Side chains at the interface of a nanobody and archaeal ribosomal protein eS6

The starting design was a 121-residue nanobody that sat with its three CDRs and part of its framework against archaeal eS6, a protein of the small ribosomal subunit. All structures and binding effects described here were computed, and none was measured.

Target sequence: MEIKLVISDPSSGKAHQFELKDEKARIFLGKKIGDTVDLTPIGFPGYKVKITGGSDKDGFPMRKDVQGTGRRRILLSSGPGYRPREKGIRKRKTVRGNTISEEIVQVNVKVIESGEKSLEELRGG

Starting nanobody: QWQLVESGGGLVQAGGSLRLSCTASGFTFSRYHNAWYRQTAGNEREWVAFILTSGRTLYAKSVKGRFTISRDNAKNTVYLQMNSLKPEDTAVYYCATIVFDESSGLLLFYWGQGTPVTVSS

The predicted pose of the binder on its target:
């Protein structure tokens, strides 16, 4: 299992990407959008984050309001990825459920508790 | 080359104490975050404690209050003082240094060979 972890840091206004393999990525299995995860065990000491979204291997976005791990074609009236120009126009979109599975390749999180070392210092740059 | 060598493991009765040591060569420990992890058979390595470059320490919930991580910069050595040992503390203990590799985007863990600890009841 491999994921790209995208960490949004509200204090810096920046996002940072890290690659996670195997056991480090597996900490996210079964977690949902909205869950809090402690990143200390995987090498981010003092960091706690909240899952905000993600995408699967074919680029379909996760949605908080869709239960489970699977893809669904849903009729959207509005929201993420669909802004109709006229009220009442709905469009069918393929999305991913809110629960992380092995088919998820990107996980988006935001920092809710920071460690001492900034994410930029961890990247060396 | 970077090398980490753990020592101080062994057999101890429940309620007893051990002090583990990890000595680095080829690099300076105080420039990096350092940690202790432990592993039981058939399981993934479990985080135990961190010591940060600032000297701040963090502990897993299961060991907080019983274990103390420390660093001696003059000896380039990190310690884990383990008090009030329980049978569930039985594991192979590994020290680690965490380094970000920009080319792969990974946080790399440099591991020692491990030192076994057995806590008998």
């Amino acid at each position: 299992m491999e994921i790209k972890l995208v960490i949004s840091d509200p204090s810096s206004g920046k996002a940072h990407q890290f690659e996670l393999k195997d056991e480090k990525a597996r900490i996210f299995l079964g977690k949902k959008i909205g869950d809090t995860v402690d990143l200390t065990p995987i090498g981010f000491p003092g960091y706690k984050v909240k899952i905000t979204g993600g995408s699967d291997k074919d680029g379909f976005p996760m949605r908080k309001d869709v239960q489970g791990t699977g893809r669904r074609r849903i009729l959207l009236s509005s929201g993420p990825g669909y802004r109709p120009r006229e009220k009442g126009i709905r469009k069918r979109k393929t999305v991913r459920g809110n629960t992380i599975s092995e088919e998820i390749v990107q996980v988006n999180v935001k920092v809710i508790e920071s460690g001492e070392k900034s994410l930029e210092e961890l990247r060396g740059g | 080359q970077w090398q980490l060598v753990e020592s101080g493991g062994g057999l101890v009765q429940a309620g007893g104490s051990l002090r583990l040591s990890c000595t680095a060569s080829g690099f300076t420990f105080s420039r990096y975050h350092n940690a202790w992890y432990r592993q039981t058979a058939g399981n993934e390595r479990e985080w135990v404690a961190f010591i940060l470059t600032s000297g701040r320490t963090l502990y897993a919930k299961s060991v907080k209050g019983r274990f103390t991580i420390s660093r001696d910069n003059a000896k380039n050595t990190v310690y884990l003082q383990m008090n009030s040992l329980k049978p569930e503390d039985t594991a192979v203990y590994y020290c680690a240094t965490i380094v970000f590799d920009e080319s792969s985007g990974l946080l790399l863990f440099y591991w020692g060979q491990g030192t076994p600890v057995t806590v008998s009841s």

Residues are numbered sequentially along each chain, not by an antibody scheme. Much of the binder gathered around the target loop running from T40 to G46. From the framework, Y37 hydrogen-bonded to the backbone of target P41, W47 lay against T40 and P41, and E44 reached a helix, touching target E23 and forming a salt bridge with R26. In CDR1, H33 rested on target P45 and K117. In CDR2, F50, L52 and L58 all met P45, while L52, S54 and R56 contacted target E116.

CDR3 covered the rest of the site. Its G105 and L106 ran along a target strand at E19 and K21, and its F100 lay against target F18, L122 and R123. Binder L107 and F109 together covered target I42, G43 and F44, with F109 also reaching K24. Each variant was compared with the incumbent, the best design up to that point.

Engineered into the starting design, H33D tightened predicted binding. The histidine in CDR1 had leaned on target P45 and K117. Aspartate gave up the proline but stayed against K117 and formed a salt bridge with it. Nearby, binder T53 gained a hydrogen bond to the same lysine, and binder F50 picked up target G43. Pairing the lysine's positive charge with a carboxylate was the likely source of the gain. This variant became the incumbent.

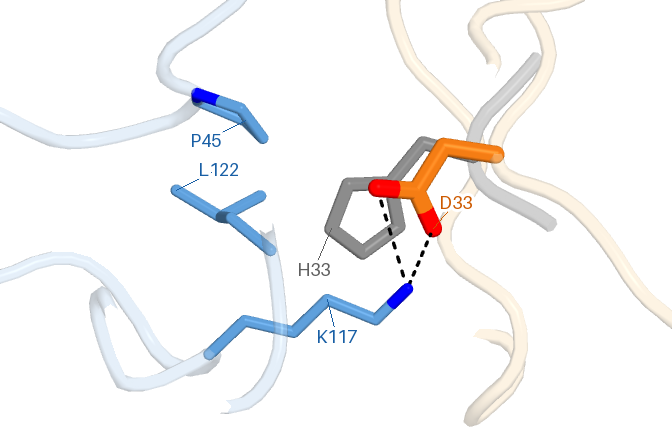
H33D is shown with the old side chain in gray, the new one in orange, and target P45, K117 and L122 in blue. Here and below, any dashes link polar atoms that lie close in one sampled model; the description keeps to bonds found in a majority of the models.

F50L likely made the nanobody a far looser binder than the incumbent. The CDR2 phenylalanine had spanned target T40, G43 and P45. The variant could not be placed reliably on the target, so its contacts were unknown. Leucine is also hydrophobic, which suggested that the size or flat face of the ring mattered against this loop. F50 was kept.

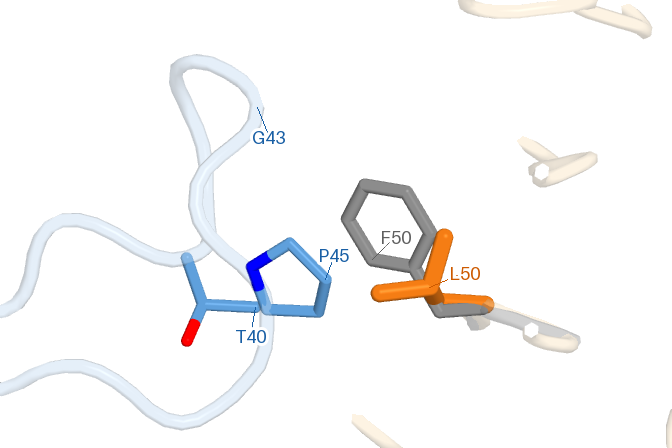
F50L is laid onto the earlier design's pose, beside target T40, G43 and P45.

Modelling indicated that F109E greatly weakened the interface. In CDR3, F109 had rested against target K24, I42 and G43, and with glutamate there no dependable bound arrangement emerged. An acid might seem a natural partner for K24, but the ring had probably been covering nonpolar surface, where a charge is costly to bury. The edit was dropped.

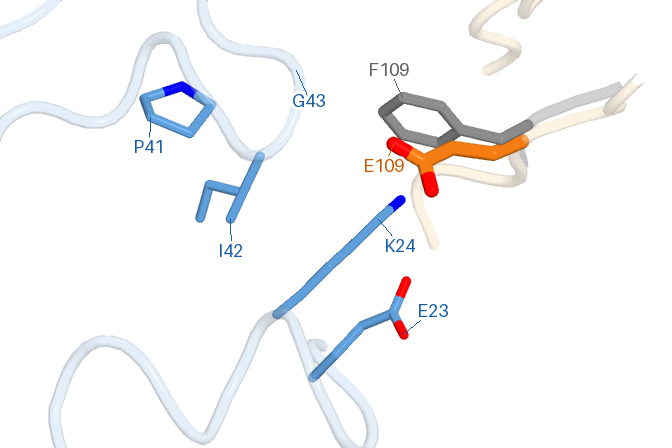
F109E is shown with target E23, K24, P41, I42 and G43.

Predicted affinity after L52H was sharply reduced. The CDR2 leucine had touched target P45 and E116, whereas the variant's position on the target was uncertain. Histidine is flatter and more polar, and it may have been a poor substitute for an aliphatic side chain against the proline ring. The incumbent stood.

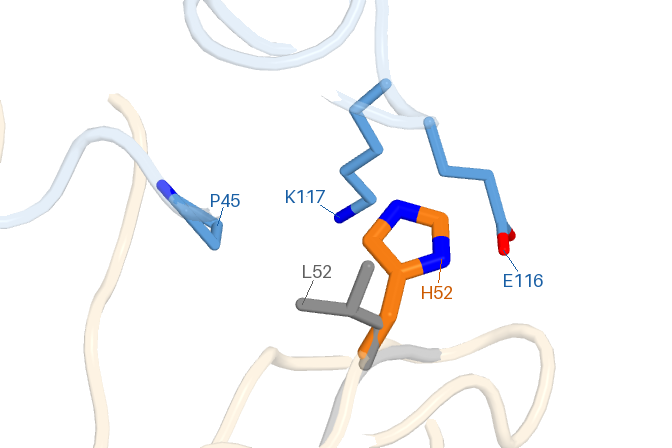
L52H is superimposed on the earlier design's pose, with target P45, E116 and K117.

All told, the S104R variant was predicted to bind more weakly. Serine and arginine alike only grazed target E19 from this CDR3 position, and the new positive charge formed no salt bridge. Elsewhere, binder F100 gained contact with target L122, but F50 lost target G43 and T53 lost its hydrogen bond to K117. The cost may have been indirect, since the local contacts did not explain it. Serine stayed.

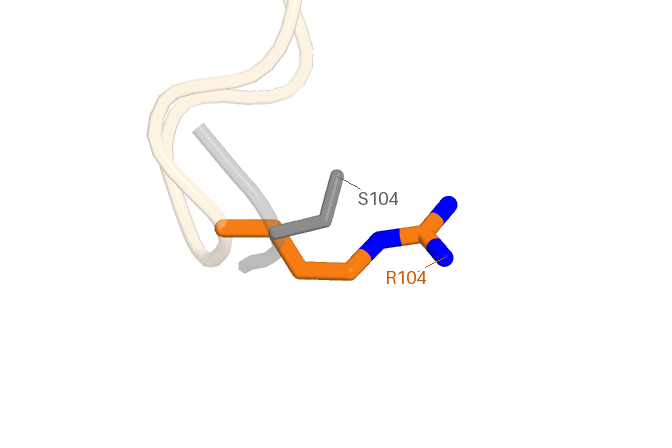
S104R is shown alone, with no target residue near enough to be drawn.

With F109V applied, binding was presumably much reduced. The phenylalanine's contacts with target K24, I42 and G43 gave way to a complex too uncertain to interpret. Valine is nonpolar, so the earlier result with glutamate was probably about more than charge. Both replacements removed a large ring that could reach from the target's helix to its loop. F109 was retained.

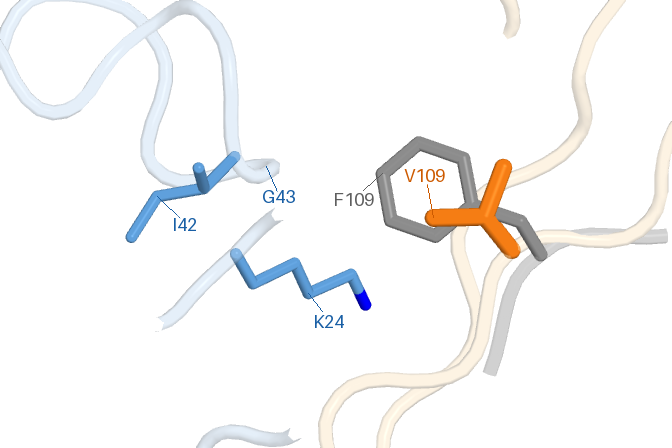
F109V appears beside target K24, I42 and G43.

L58F was expected to make the nanobody a much looser binder. Leucine at this CDR2 position had sat against target P45, and the variant yielded no trustworthy placement. Phenylalanine preserved the hydrophobic character while adding bulk and rigidity, perhaps more than would fit where several binder residues converged on one proline. The edit was not carried forward.

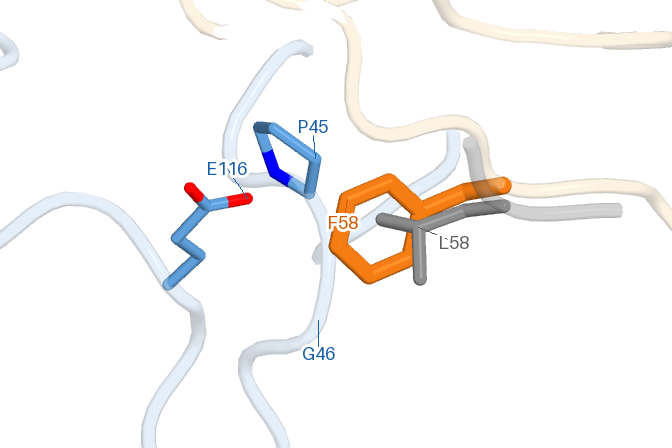
L58F is shown with target P45, G46 and E116.

In the model, F50N severely weakened the interface. The ring had covered target T40, G43 and P45, but where the asparagine would sit could not be established. A small polar amide would be expected to cover that surface poorly, in keeping with the idea from F50L that the position needed a broad nonpolar face. The incumbent was unchanged.

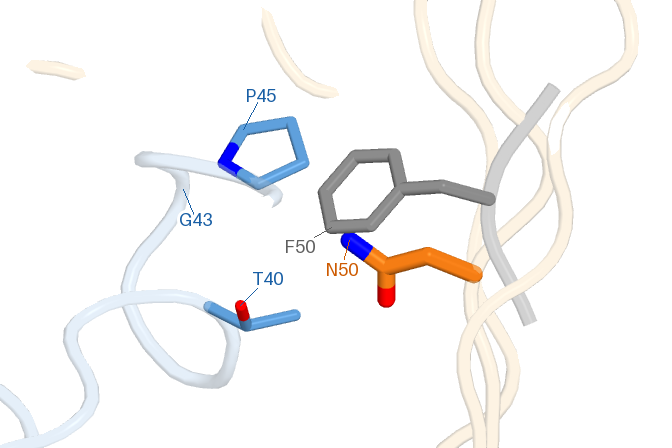
F50N appears with target T40, G43 and P45.

Computed affinity fell steeply after F100H. In the incumbent, this CDR3 phenylalanine lay against target F18 and R123, while the variant had no well-defined binding mode. Histidine kept a ring, but a smaller and more polar one, plausibly less suited to a phenylalanine neighbor and the nonpolar stem of an arginine. F100 remained.

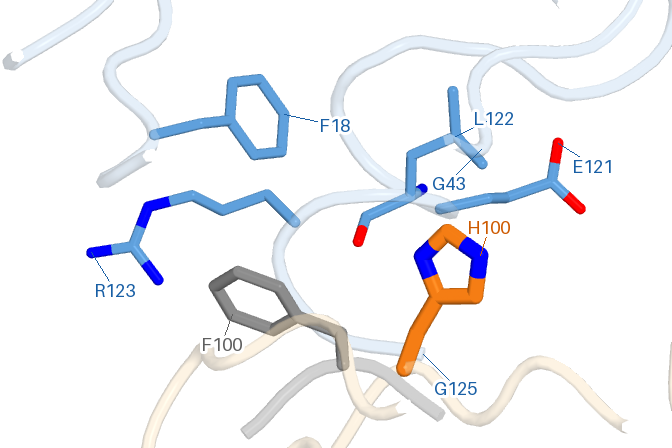
F100H is shown among target F18, G43, E121, L122, R123 and G125.

Overall, the L107Q variant was predicted to bind far more weakly. The CDR3 leucine had pressed against target G43 and F44, and no reliable complex was obtained with glutamine. A reasonable inference was that this patch favored a hydrophobic partner, since an amide buried there would shed water without an assured hydrogen bond in return. The variant was set aside.

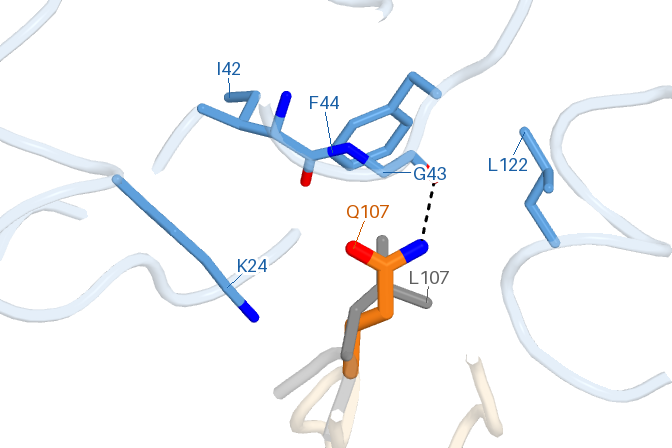
L107Q is shown with target K24, I42, G43, F44 and L122.

Introduced into the incumbent, G105N greatly tightened predicted binding. The CDR3 glycine had made a backbone-to-backbone hydrogen bond with target E19. Asparagine preserved it and added hydrogen bonds to the backbone of target Q17 and to R123. An amide can both donate and accept, which probably let it link the target's strand and helix without disturbing the existing backbone pairing. H33D+G105N became the incumbent.

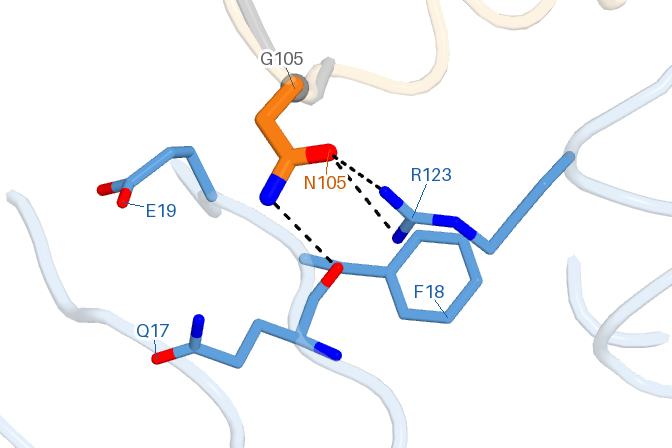
G105N is shown with target Q17, F18, E19 and R123.

With F50L applied to this new incumbent, binding was again predicted to be far weaker. The phenylalanine had still been lying across target T40, G43 and P45, and the leucine variant once more lacked a credible placement. The hydrogen bonds gained in CDR3 apparently could not make up for losing the ring in CDR2, and F50 stayed.

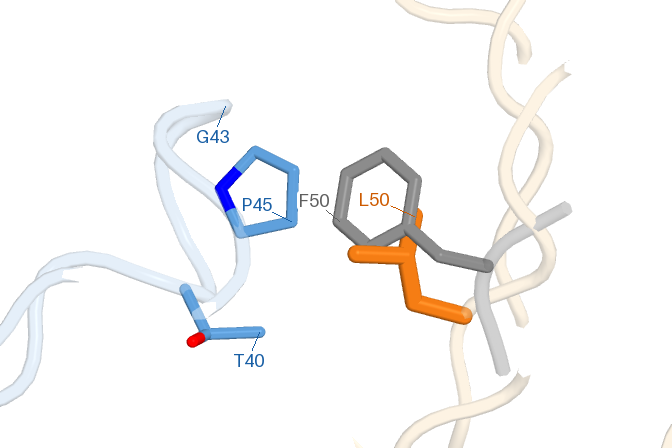
F50L appears beside target T40, G43 and P45.

L106Q likely made the nanobody a tighter binder than the incumbent. Both leucine and glutamine at this CDR3 position lay against target E19 and K21, and no new hydrogen bond appeared, so the contacts did not account for the gain. A polar side chain may simply have suited these charged neighbors better. H33D+G105N+L106Q became the incumbent.

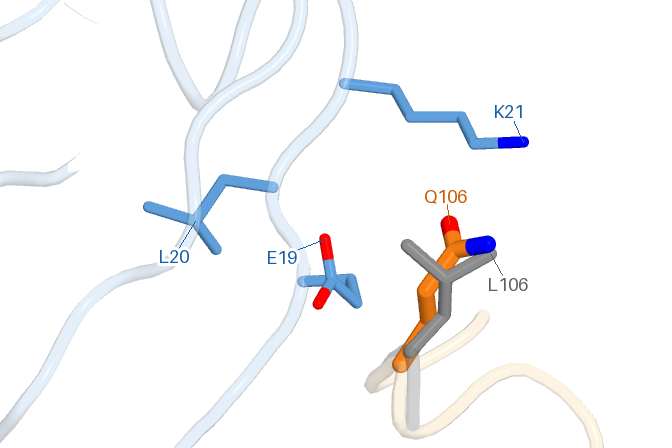
L106Q is shown with target E19, L20 and K21.

Modelling indicated that F50S greatly weakened the interface. In this incumbent the phenylalanine rested on target T40 and P45, whereas serine kept no consistent contact with the target. It was probably too short to reach the loop and, like leucine and asparagine, lacked the ring's broad surface. The edit was dropped.

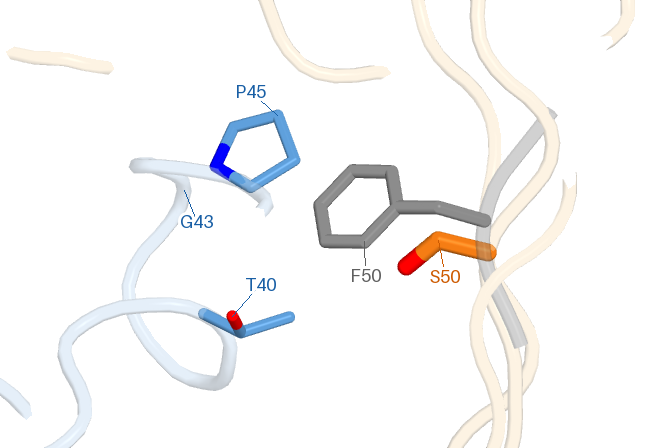
F50S is shown with target T40, G43 and P45.

Predicted affinity after L107F was essentially unchanged. Binder L107 by then touched target F18, G43 and F44, and phenylalanine kept those contacts while also reaching L122. Read alongside L107Q, this suggested that the site needed hydrophobic character but allowed some latitude in size. The added contact brought no clear benefit, and the incumbent kept its leucine.

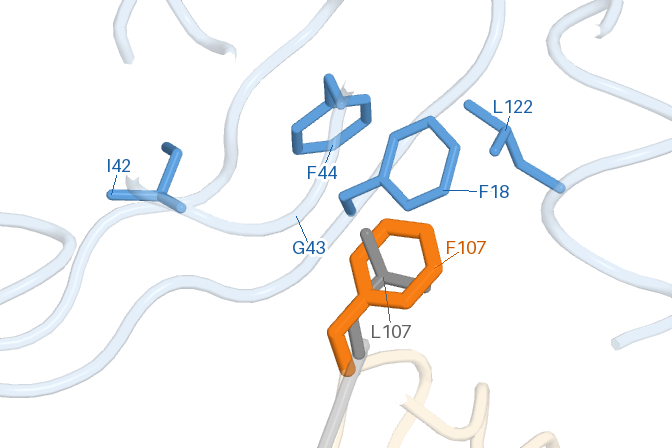
L107F appears among target F18, I42, G43, F44 and L122.

The best design overall was H33D+G105N+L106Q. It was predicted to bind far better than the starting nanobody, and its interface was modelled with confidence.

Final nanobody: QWQLVESGGGLVQAGGSLRLSCTASGFTFSRYDNAWYRQTAGNEREWVAFILTSGRTLYAKSVKGRFTISRDNAKNTVYLQMNSLKPEDTAVYYCATIVFDESSNQLLFYWGQGTPVTVSS

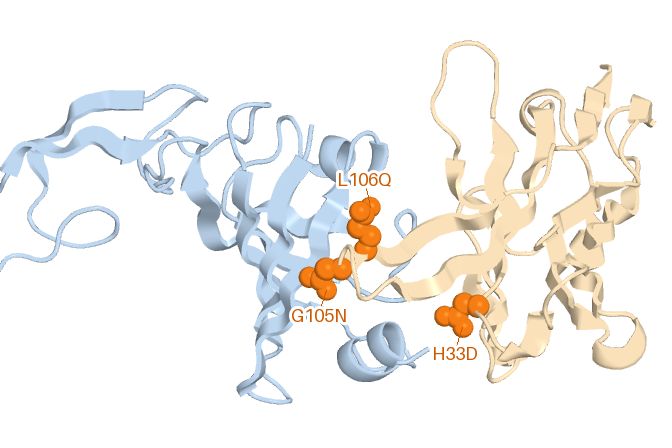
The whole final complex is shown with the target in pale blue, the binder in pale orange, and the side chains changed by H33D+G105N+L106Q as orange spheres.

For this target, the predictions favored a closely fitted hydrophobic surface over the loop from T40 to P45 and the neighboring F18. On the binder, that meant phenylalanine at 50, 100 and 109, leucine at 52 and 58, and either leucine or phenylalanine at 107. Around this core they favored polar side chains matched to their surroundings: aspartate at 33 for target K117, asparagine at 105 for the target's Q17 backbone and R123, and glutamine at 106 beside target E19 and K21. Binder Y37, E44, W47, T53, S54 and R56 also made contacts, but were never varied.

The predictions argued against polar or charged replacements in the hydrophobic core, against smaller side chains at 50 and 109 even when nonpolar, and against a bulkier ring at 58. They also disfavored arginine at 104, where an opposite charge lay nearby but no salt bridge formed.